The target was a histidine phosphatase family protein from Salipaludibacillus, possibly a single domain of it, and the starting design was a helical minibinder of 92 residues.

Target: MRIALIRHGESHHRDDSPVTKAQLSWWIKIYNQSGVRETEIFPTDTIKAMTMSSFIVTSDLKRAIDSAALLKPDSNRRSDSLFREAELPVPYFIPSWLKMRPALWLVLLRCLWLVGVTKGCESLREAETRAEKAAAKLISYAEKEGSVVLVGHGVFNRLIAKQLRKKGWRGNKKTKTTHWSCTMYDNELNGDSVGP

Starting design: DFEERVQAALRRLSSDDFFDFYADLMESDGSSVARAAREFARRLRDDDEDENLDFAFDLFEDIDDDEDRREFVAFFLVLAFLRERRRDEDDQ

Predicted complex (target, then binder):
């Protein structure tokens, strides 16, 4: 049984002008509504994973859905909010006048989130609980279909991978977070002896 | 608490003491956590979100203590803001 975790492609929304935290909230809304830049060139491991599997699930965010369509246009795909990226906080204690480029904001807010600054959004512990549910769902798909590909998100895929490894799946300790990257996890089929 | 410490640090970043504060941060031989934050801020790429996130996760895996992780983020935040402010002043 195989589970492949793919990060979506590069967003169309790439404006990098410095913004305040209020402007960043609007930037993130547009990012979530944006598709991905078209490409015909994908990493070798990603092409291999898509070729070896006909069962594909995605996050329900547009960038994930559009990425899956670019990777395999003629496939049946399922989307599920269970696989959404972990949210980002907008902390009250950050000055309203502070401007930074969006790429820097995203890294900073993710770091704050990792250390427990999560008021108003899903916490790390809550995201880990959702990642356990996501891992169980992917395992169920892999048991039924032999393999499954998730087109998802960098941070949440990393949390899913940790849960898969805790459940005895073999693969890299770290997922790759670059756009289009693929990380593979496998486990042995136990045929008739595997229960629910 | 952590949020109050970060807020207080950000308020100290006035134009009057900008270069003195920045020099103190860069010359500090503080904990290994402060050195990691300085290295992360120095290596931070404006145009490569993916590389920055991979780097951040790698550093967090090396820091086991929650208070050390918070100290890392506090240093990084101050250094990242000083870096952006220095660019704005150079353009003016």
């Amino acid at each position: 049984m195989r589970i492949a975790l793919i990060r979506h492609g590069e967003s169309h929304h790439r404006d990098d002008s410095p913004v305040t935290k209020a402007q960043l909230s609007w930037w993130i809304k547009i990012y979530n509504q944006s598709g991905v830049r078209e490409t015909e060139i994908f990493p070798t491991d990603t092409i291999k994973a898509m070729t070896m599997s006909s069962f594909i699930v995605t996050s329900d965010l547009k960038r994930a859905i559009d990425s899956a369509a670019l990777l395999k246009p003629d496939s049946n795909r399922r989307s599920d909010s269970l696989f959404r990226e972990a949210e980002l906080p907008v902390p009250y204690f950050i000055p309203s006048w502070l401007k930074m480029r969006p790429a820097l904001w995203l890294v900073l807010l993710r770091c704050l989130w990792l250390v427990g600054v999560t008021k108003g959004c899903e916490s790390l512990r809550e995201a880990e609980t959702r990642a356990e549910k996501a891992a169980a769902k992917l395992i169920s798909y892999a048991e039924k279909e032999g393999s499954v590909v998730l087109v998802g998100h960098g941070v949440f895929n990393r949390l899913i991978a940790k849960q898969l490894r805790k459940k005895g799946w073999r693969g890299n300790k770290k997922t790759k977070t670059t756009h289009w990257s693929c990380t593979m996890y496998d486990n042995e089929l136990n045929g008739d002896s595997v229960g629910p | 608490d952590f949020e109050e410490r970060v807020q207080a640090a950000l308020r100290r970043l006035s134009s009057d003491d900008f270069f003195d504060f920045y020099a103190d941060l860069m010359e500090s031989d503080g904990s290994s956590v402060a050195r990691a934050a300085r290295e992360f801020a120095r290596r931070l790429r404006d145009d490569d979100e993916d590389e920055n996130l991979d780097f951040a996760f790698d550093l967090f895996e090396d820091i086991d203590d929650d208070e050390d992780r918070r100290e890392f983020v506090a240093f990084f935040l101050v250094l990242a803001f000083l870096r952006e402010r220095r660019r704005d002043e150079d353009d003016q």

Every structure and binding outcome described here was computed, not measured.

The binder's first, fourth and fifth helices made most of the contact. Its Phe57, Phe60, Val73, Phe76 and Leu77 covered a hydrophobic helical stretch of the target from Val107 to Val115, while helix 1 lay against the target loop carrying Tyr92 and Phe93. Helix 4 also presented acidic side chains to the target's Arg7, Arg158 and Lys174. Each step made one substitution in the incumbent, the best design up to that point.

## Step 1: E49L

Glu49, in binder helix 4, rested against the target's Leu106. The predicted verdict on E49L was a large loss. The variant could not be placed reliably on the target, so the cause is uncertain, but a neighbouring leucine was evidently not reason enough to make this position hydrophobic.

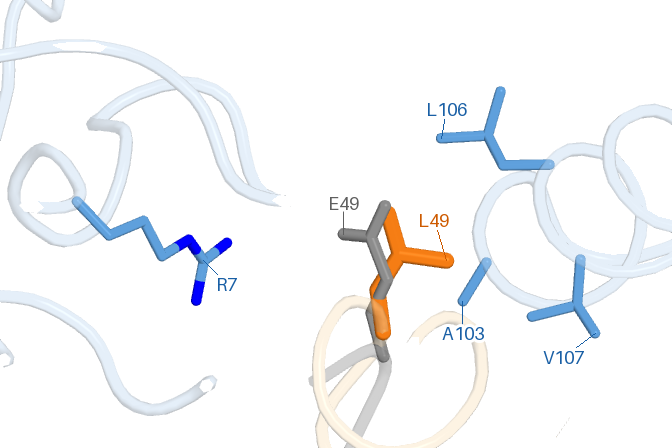
E49L near the target's Arg7, Ala103, Leu106 and Val107, with the old side chain gray, the new one orange and target residues blue. Only one of the repeated predictions is pictured each time, with dashes for its possible hydrogen bonds; only those that persist from model to model count as bonds in the text.

## Step 2: N52D

Asn52, also in helix 4, lay against the target's Val107. Following N52D, the target was expected to be bound far worse than by the incumbent. No dependable binding mode emerged. Aspartate is nearly the same shape as asparagine, which suggests that the trouble was a charge beside a hydrophobic surface.

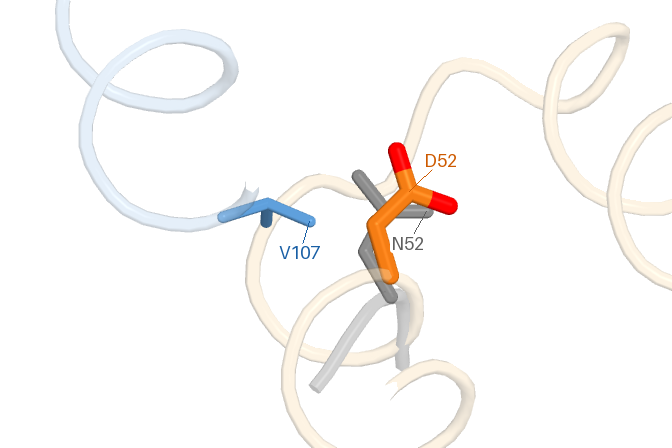
N52D with the target's Val107.

## Step 3: R69A

Arg69, in binder helix 5, only grazed the target's Val115. The R69A variant was predicted to bind far worse, and its position on the target was left uncertain. So light a contact does not explain the loss; the arginine may have mattered within the acid-rich binder itself.

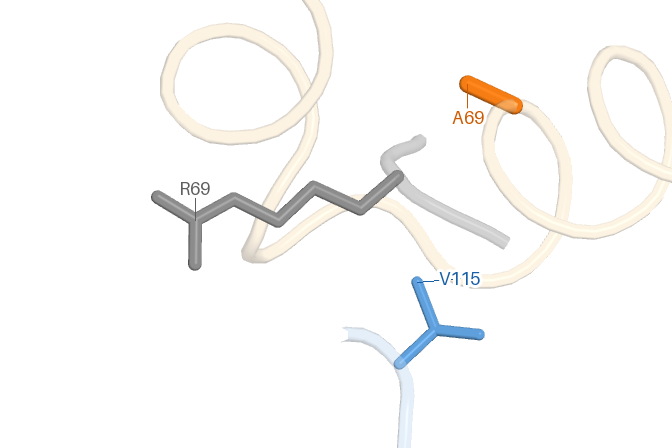
R69A, with the variant laid onto the earlier design's pose, beside the target's Val115.

## Step 4: F18A

Phe18, in binder helix 2, made no lasting contact with the target. Under F18A, computed affinity went up, and the variant became the incumbent. Ala18 did not engage the target either. Any benefit was presumably indirect, perhaps a change in how the binder's helices settled together.

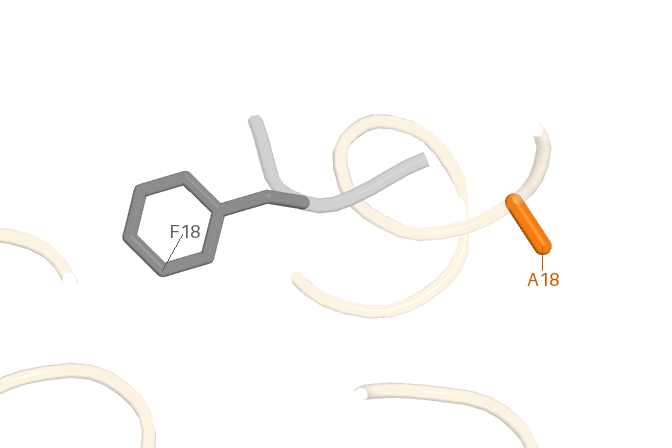
F18A, with the old binder laid onto the new pose and no target residue close enough to draw.

## Step 5: F81W

Phe81, in helix 5, sat against the target's Trp97 and Leu98. The modelled effect of F81W on binding was strongly unfavorable. Tryptophan kept both partners, and the binder's Leu44 and Leu53 gained contact with target Leu104 and Val107, but its Asp50 lost a hydrogen bond to target His179. The larger ring may have shifted the binder at the expense of that distant polar site.

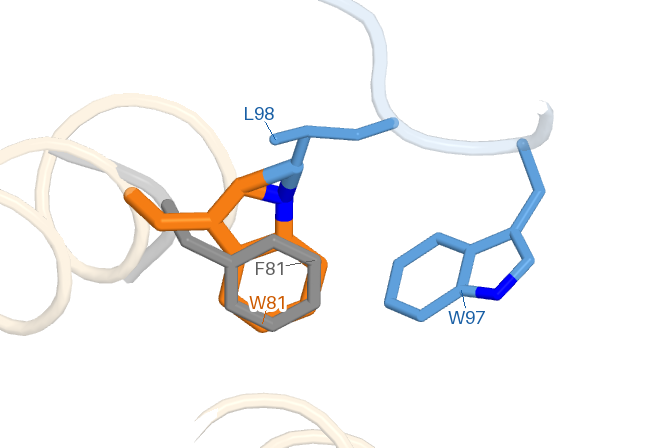
F81W with the target's Trp97 and Leu98.

## Step 6: D54I

Asp54, in helix 4, formed a salt bridge with the target's Arg158 and a hydrogen bond with its Thr177. Here D54I lowered predicted binding sharply, leaving no trustworthy arrangement of the complex. An isoleucine side chain can make neither interaction, so it probably left this polar patch without a partner.

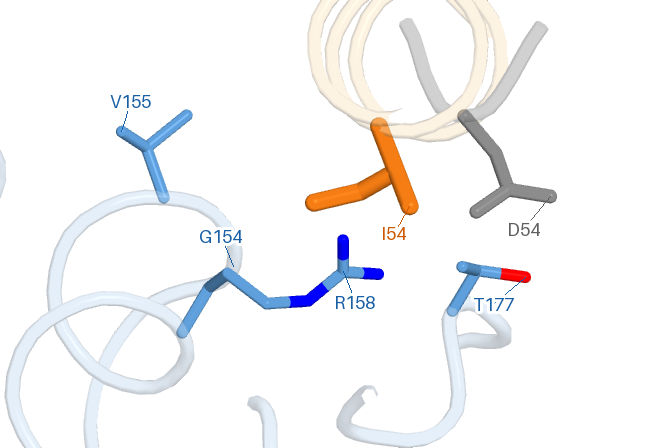
D54I among the target's Gly154, Val155, Arg158 and Thr177.

## Step 7: F76W

Phe76, in helix 5, touched the target's Leu104, Val107, Leu108 and Cys111. For F76W, the computed verdict was a loss. Tryptophan retained only Val107 and Leu108, and although some contacts formed elsewhere, the hydrogen bond from binder Asp50 to target His179 disappeared. Phenylalanine seemed to fit this stretch of helix better than the bulkier ring.

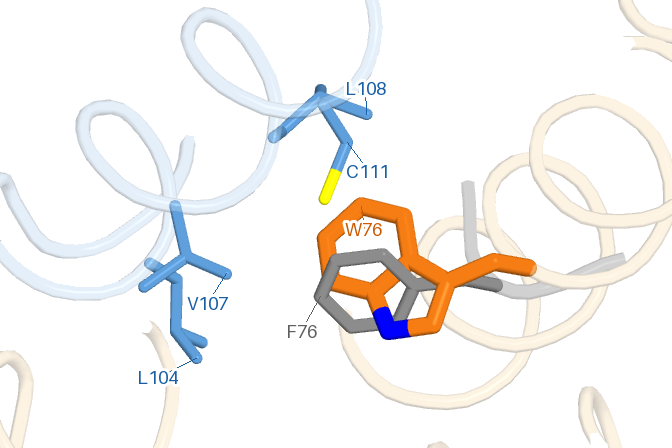
F76W against the target's Leu104, Val107, Leu108 and Cys111.

## Step 8: S14T

The binder's Ser14, in helix 1, met the target's Trp97. With S14T, the target was predicted to be bound less well than by the incumbent. Threonine kept the contact. Binder Asp50 and Leu53 gained packing, but the hydrogen bonds from Asp50 and Asp54 to target His179 and Thr177 were lost. A branched side chain, less comfortable in a helix, may have nudged the binder out of alignment.

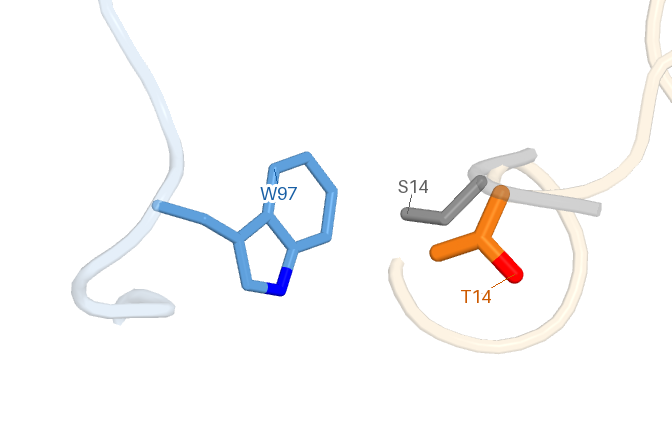
S14T beside the target's Trp97.

## Step 9: A9L

Ala9, in binder helix 1, had no consistent partner on the target. The A9L variant bound better in the prediction and became the incumbent, retaining F18A. Leu9 also stayed off the target, but binder Glu3 now leaned on target Tyr92, and binder Asp50 on target Thr177. Leucine may have filled space within the binder and steadied helix 1.

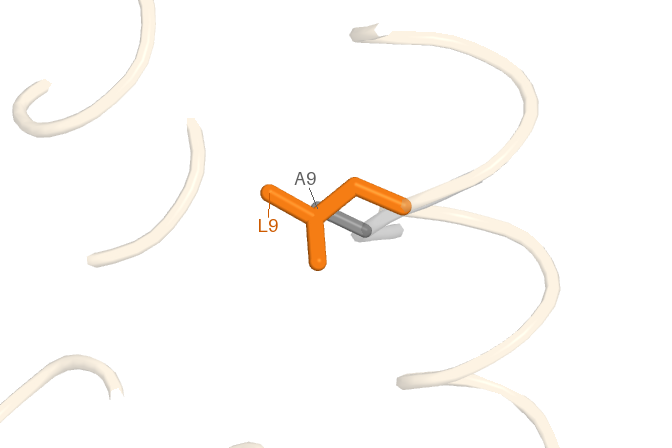
A9L, with no target residue close enough to draw.

## Step 10: D46V

Asp46, in the loop before binder helix 4, formed a salt bridge with the target's Arg101. Under D46V, expected affinity went down. Valine still touched Arg101 but could not pair with its charge, and the contacts gained with A9L were lost. The charge therefore seemed to matter more than contact alone.

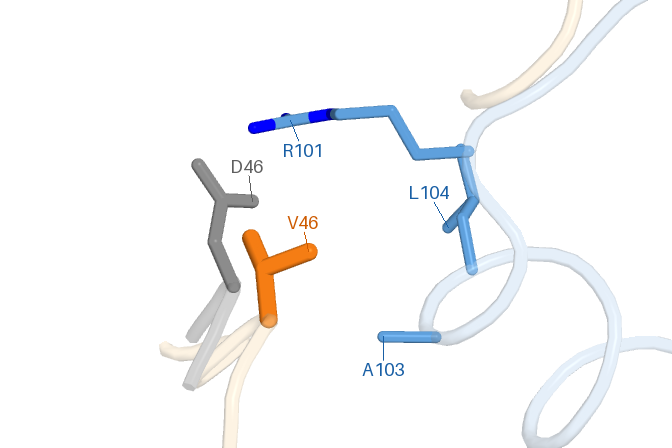
D46V near the target's Arg101, Ala103 and Leu104.

## Step 11: R69P

The incumbent still carried Arg69, just brushing the target's Val115. The predicted effect of R69P was highly unfavorable. Proline sat more fully against Val115 and binder Asp58 gained packing with target Lys174, while binder Asp54 lost its hydrogen bond to target Thr177. Proline can distort a helix, but since alanine also fared badly, losing the arginine was the likelier common cause.

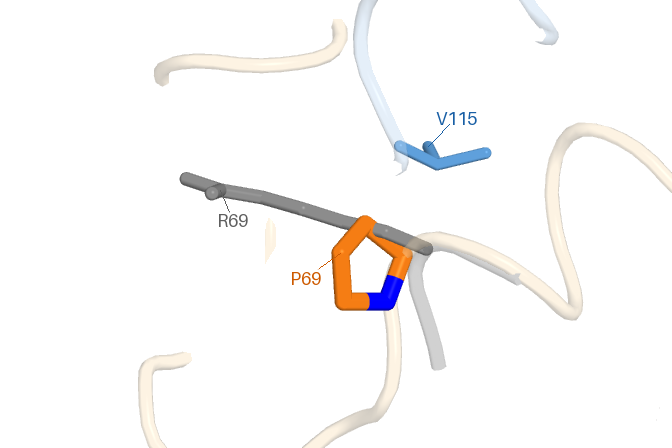
R69P beside the target's Val115.

## Step 12: D58W

Asp58, in helix 4, made a salt bridge with the target's Lys174. Here D58W lowered modelled binding. The tryptophan only skimmed the lysine, so an ion pair had apparently been given up for very little hydrophobic contact.

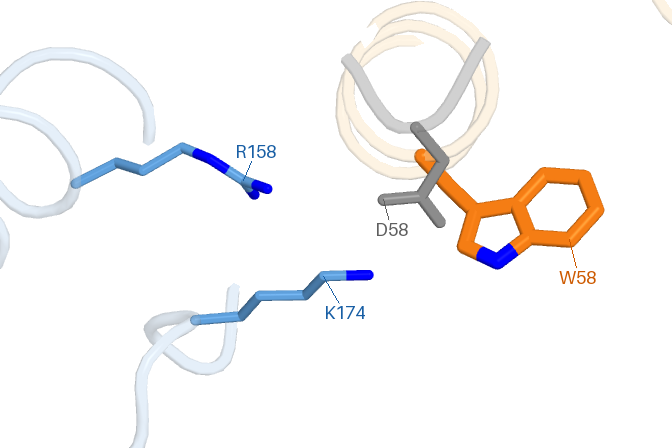
D58W near the target's Arg158 and Lys174.

## Step 13: E61L

Glu61, further along helix 4, paired with the target's Arg158. The verdict computed for E61L was a heavy loss. Leucine made only glancing contact with target Leu114 and Arg158, and the contacts gained with A9L again vanished. Removing a negative charge from beside the arginine was the probable cost.

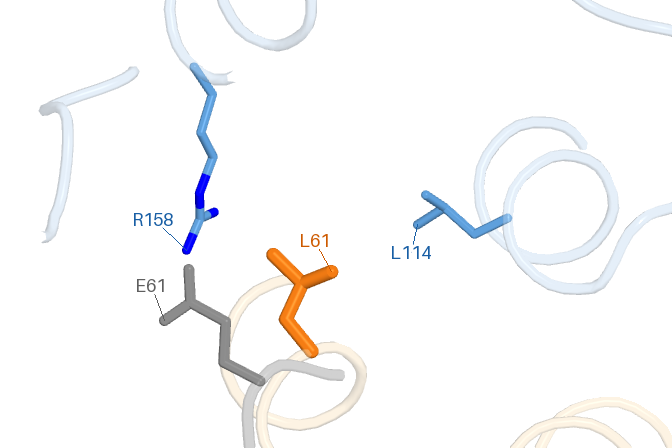
E61L, with the old binder laid onto the new pose, near the target's Leu114 and Arg158.

## Step 14: L53W

Leu53, in helix 4, lay against the target's Val107 and Arg110. After L53W, the target was expected to be bound much more weakly than by the incumbent. Tryptophan kept Arg110 and reached Val155 but left Val107. Binder Phe60 came away from target Cys111, and the contacts gained with A9L were lost. The ring was probably too large to let helix 4 lie close.

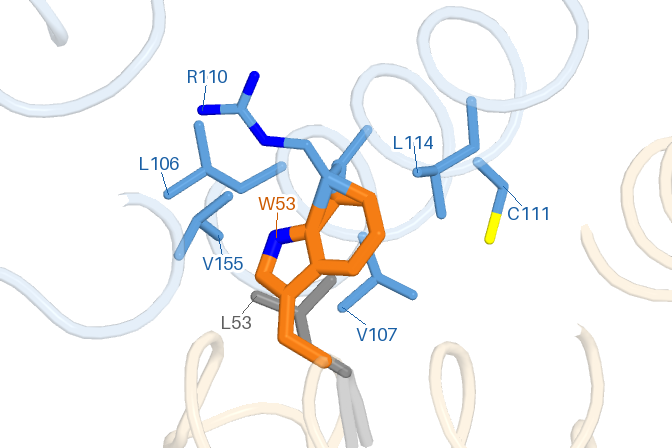
L53W among the target's Leu106, Val107, Arg110, Cys111, Leu114 and Val155.

## Step 15: D58L

The binder's Asp58 still held its salt bridge to the target's Lys174. The D58L variant was predicted to bind worse. Like tryptophan, leucine hardly reached the lysine. Similar results from side chains of such different size pointed to the missing charge more than to crowding.

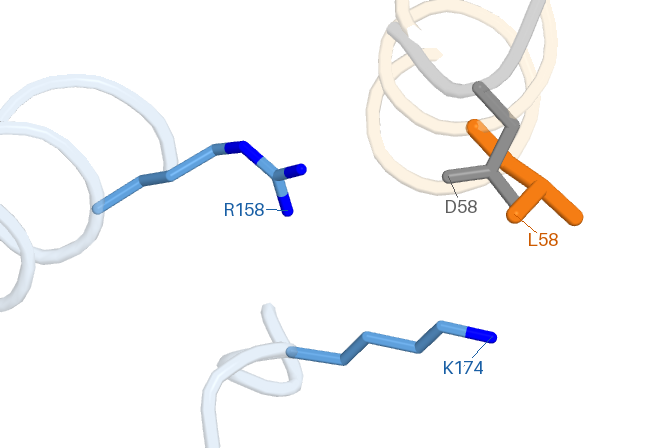
D58L near the target's Arg158 and Lys174.

## Step 16: E3P

Glu3, at the start of binder helix 1, hydrogen-bonded to the target's Tyr92 and lay against both it and Phe93. Under E3P, computed affinity fell. Proline kept only Phe93. Binder Glu84 gained a salt bridge with target Arg101, while binder Asp54 lost its hydrogen bond to target Thr177. Proline is often tolerated in a helix's first turn, so losing Tyr92 may have been the main cost.

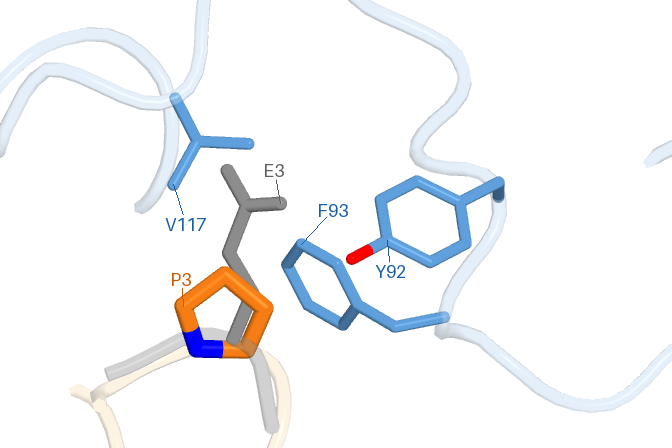
E3P with the target's Tyr92, Phe93 and Val117.

## Step 17: R70M

Arg70, in helix 5, rested on the target's Val115, and in the starting design it had also hydrogen-bonded to that residue's backbone. The modelled effect of R70M was severely unfavorable, and the variant found no convincing position on the target. Methionine can pack but lacks arginine's charge and hydrogen-bond donors, which may have been needed at the interface or within the binder.

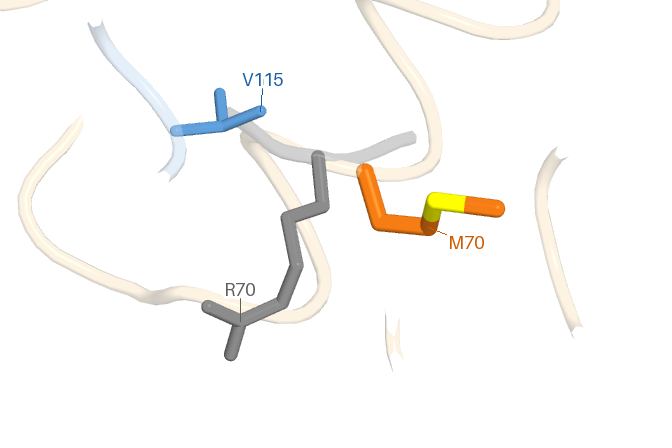
R70M beside the target's Val115.

## Step 18: E61D

The binder's Glu61 remained in its salt bridge with the target's Arg158. Here E61D raised predicted binding, and the variant became the incumbent. Aspartate paired with both Arg158 and Lys174, while binder Glu3 and Gln7 gained contact with target Val117 and Tyr92, respectively. Unlike leucine, it kept the charge, and its shorter side chain apparently placed that charge where both basic residues could share it.

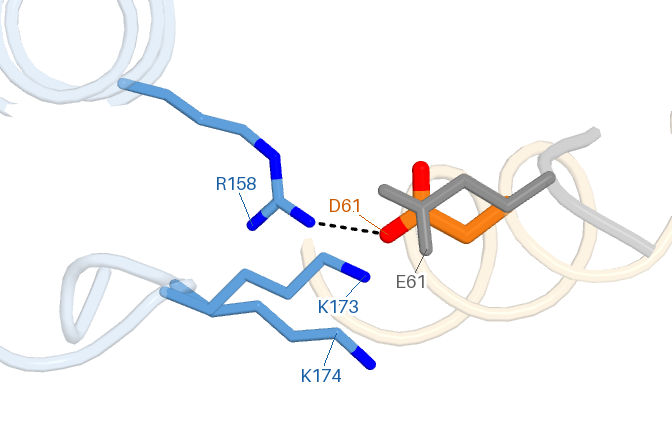
E61D near the target's Arg158, Lys173 and Lys174.

## The final design

The best design overall carried F18A+A9L+E61D. It was predicted to bind far better than the starting design, with a confidently modelled interface.

Final design: DFEERVQALLRRLSSDDAFDFYADLMESDGSSVARAAREFARRLRDDDEDENLDFAFDLFDDIDDDEDRREFVAFFLVLAFLRERRRDEDDQ

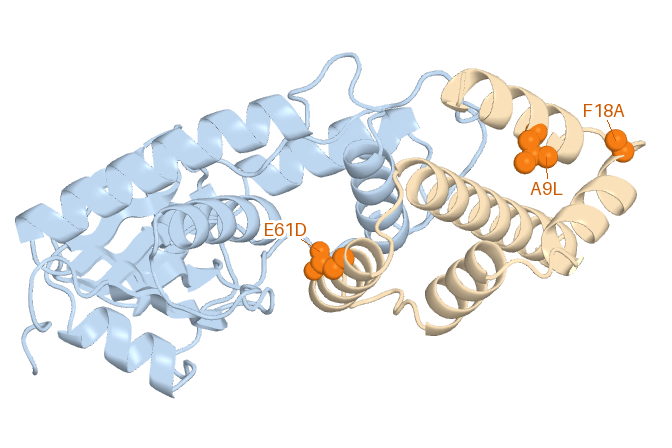
The whole final complex, with the target pale blue, the binder pale orange and the side chains that differ from the start as orange spheres.

## What the target wants

The predictions favored a close hydrophobic fit along the target's helix from Leu104 to Val115, supplied by binder Leu53, Phe57, Phe60, Val73, Phe76 and Leu77, with Phe81 covering target Trp97 and Leu98. Tryptophan at binder positions 53, 76 or 81 lowered predicted binding, so extra bulk is best avoided there. Helix 1 covered the target's Tyr92, Phe93 and Val117, and the models preferred Glu3 to proline and Ser14 to threonine.

Around that core, the predictions favored acids facing the target's basic residues: binder Asp46 at Arg101, Asp58 at Lys174, and aspartate over glutamate at position 61, between Arg158 and Lys174. Binder Asp50, at target Arg7 and His179, was never substituted, but lost a hydrogen bond in several poorer variants. Hydrophobic replacements for the binder's acids were consistently unfavorable, including at Glu49 and Asp54, although neither was among the final contacts. Adding an acid at position 52, beside target Val107, was unfavorable too.

Finally, the predictions favored keeping binder Arg69 and Arg70 despite their modest contacts, and they favored Leu9 and Ala18, which made no lasting contact with the target. Positions that appear to do little at the interface may still shape how the binder presents it.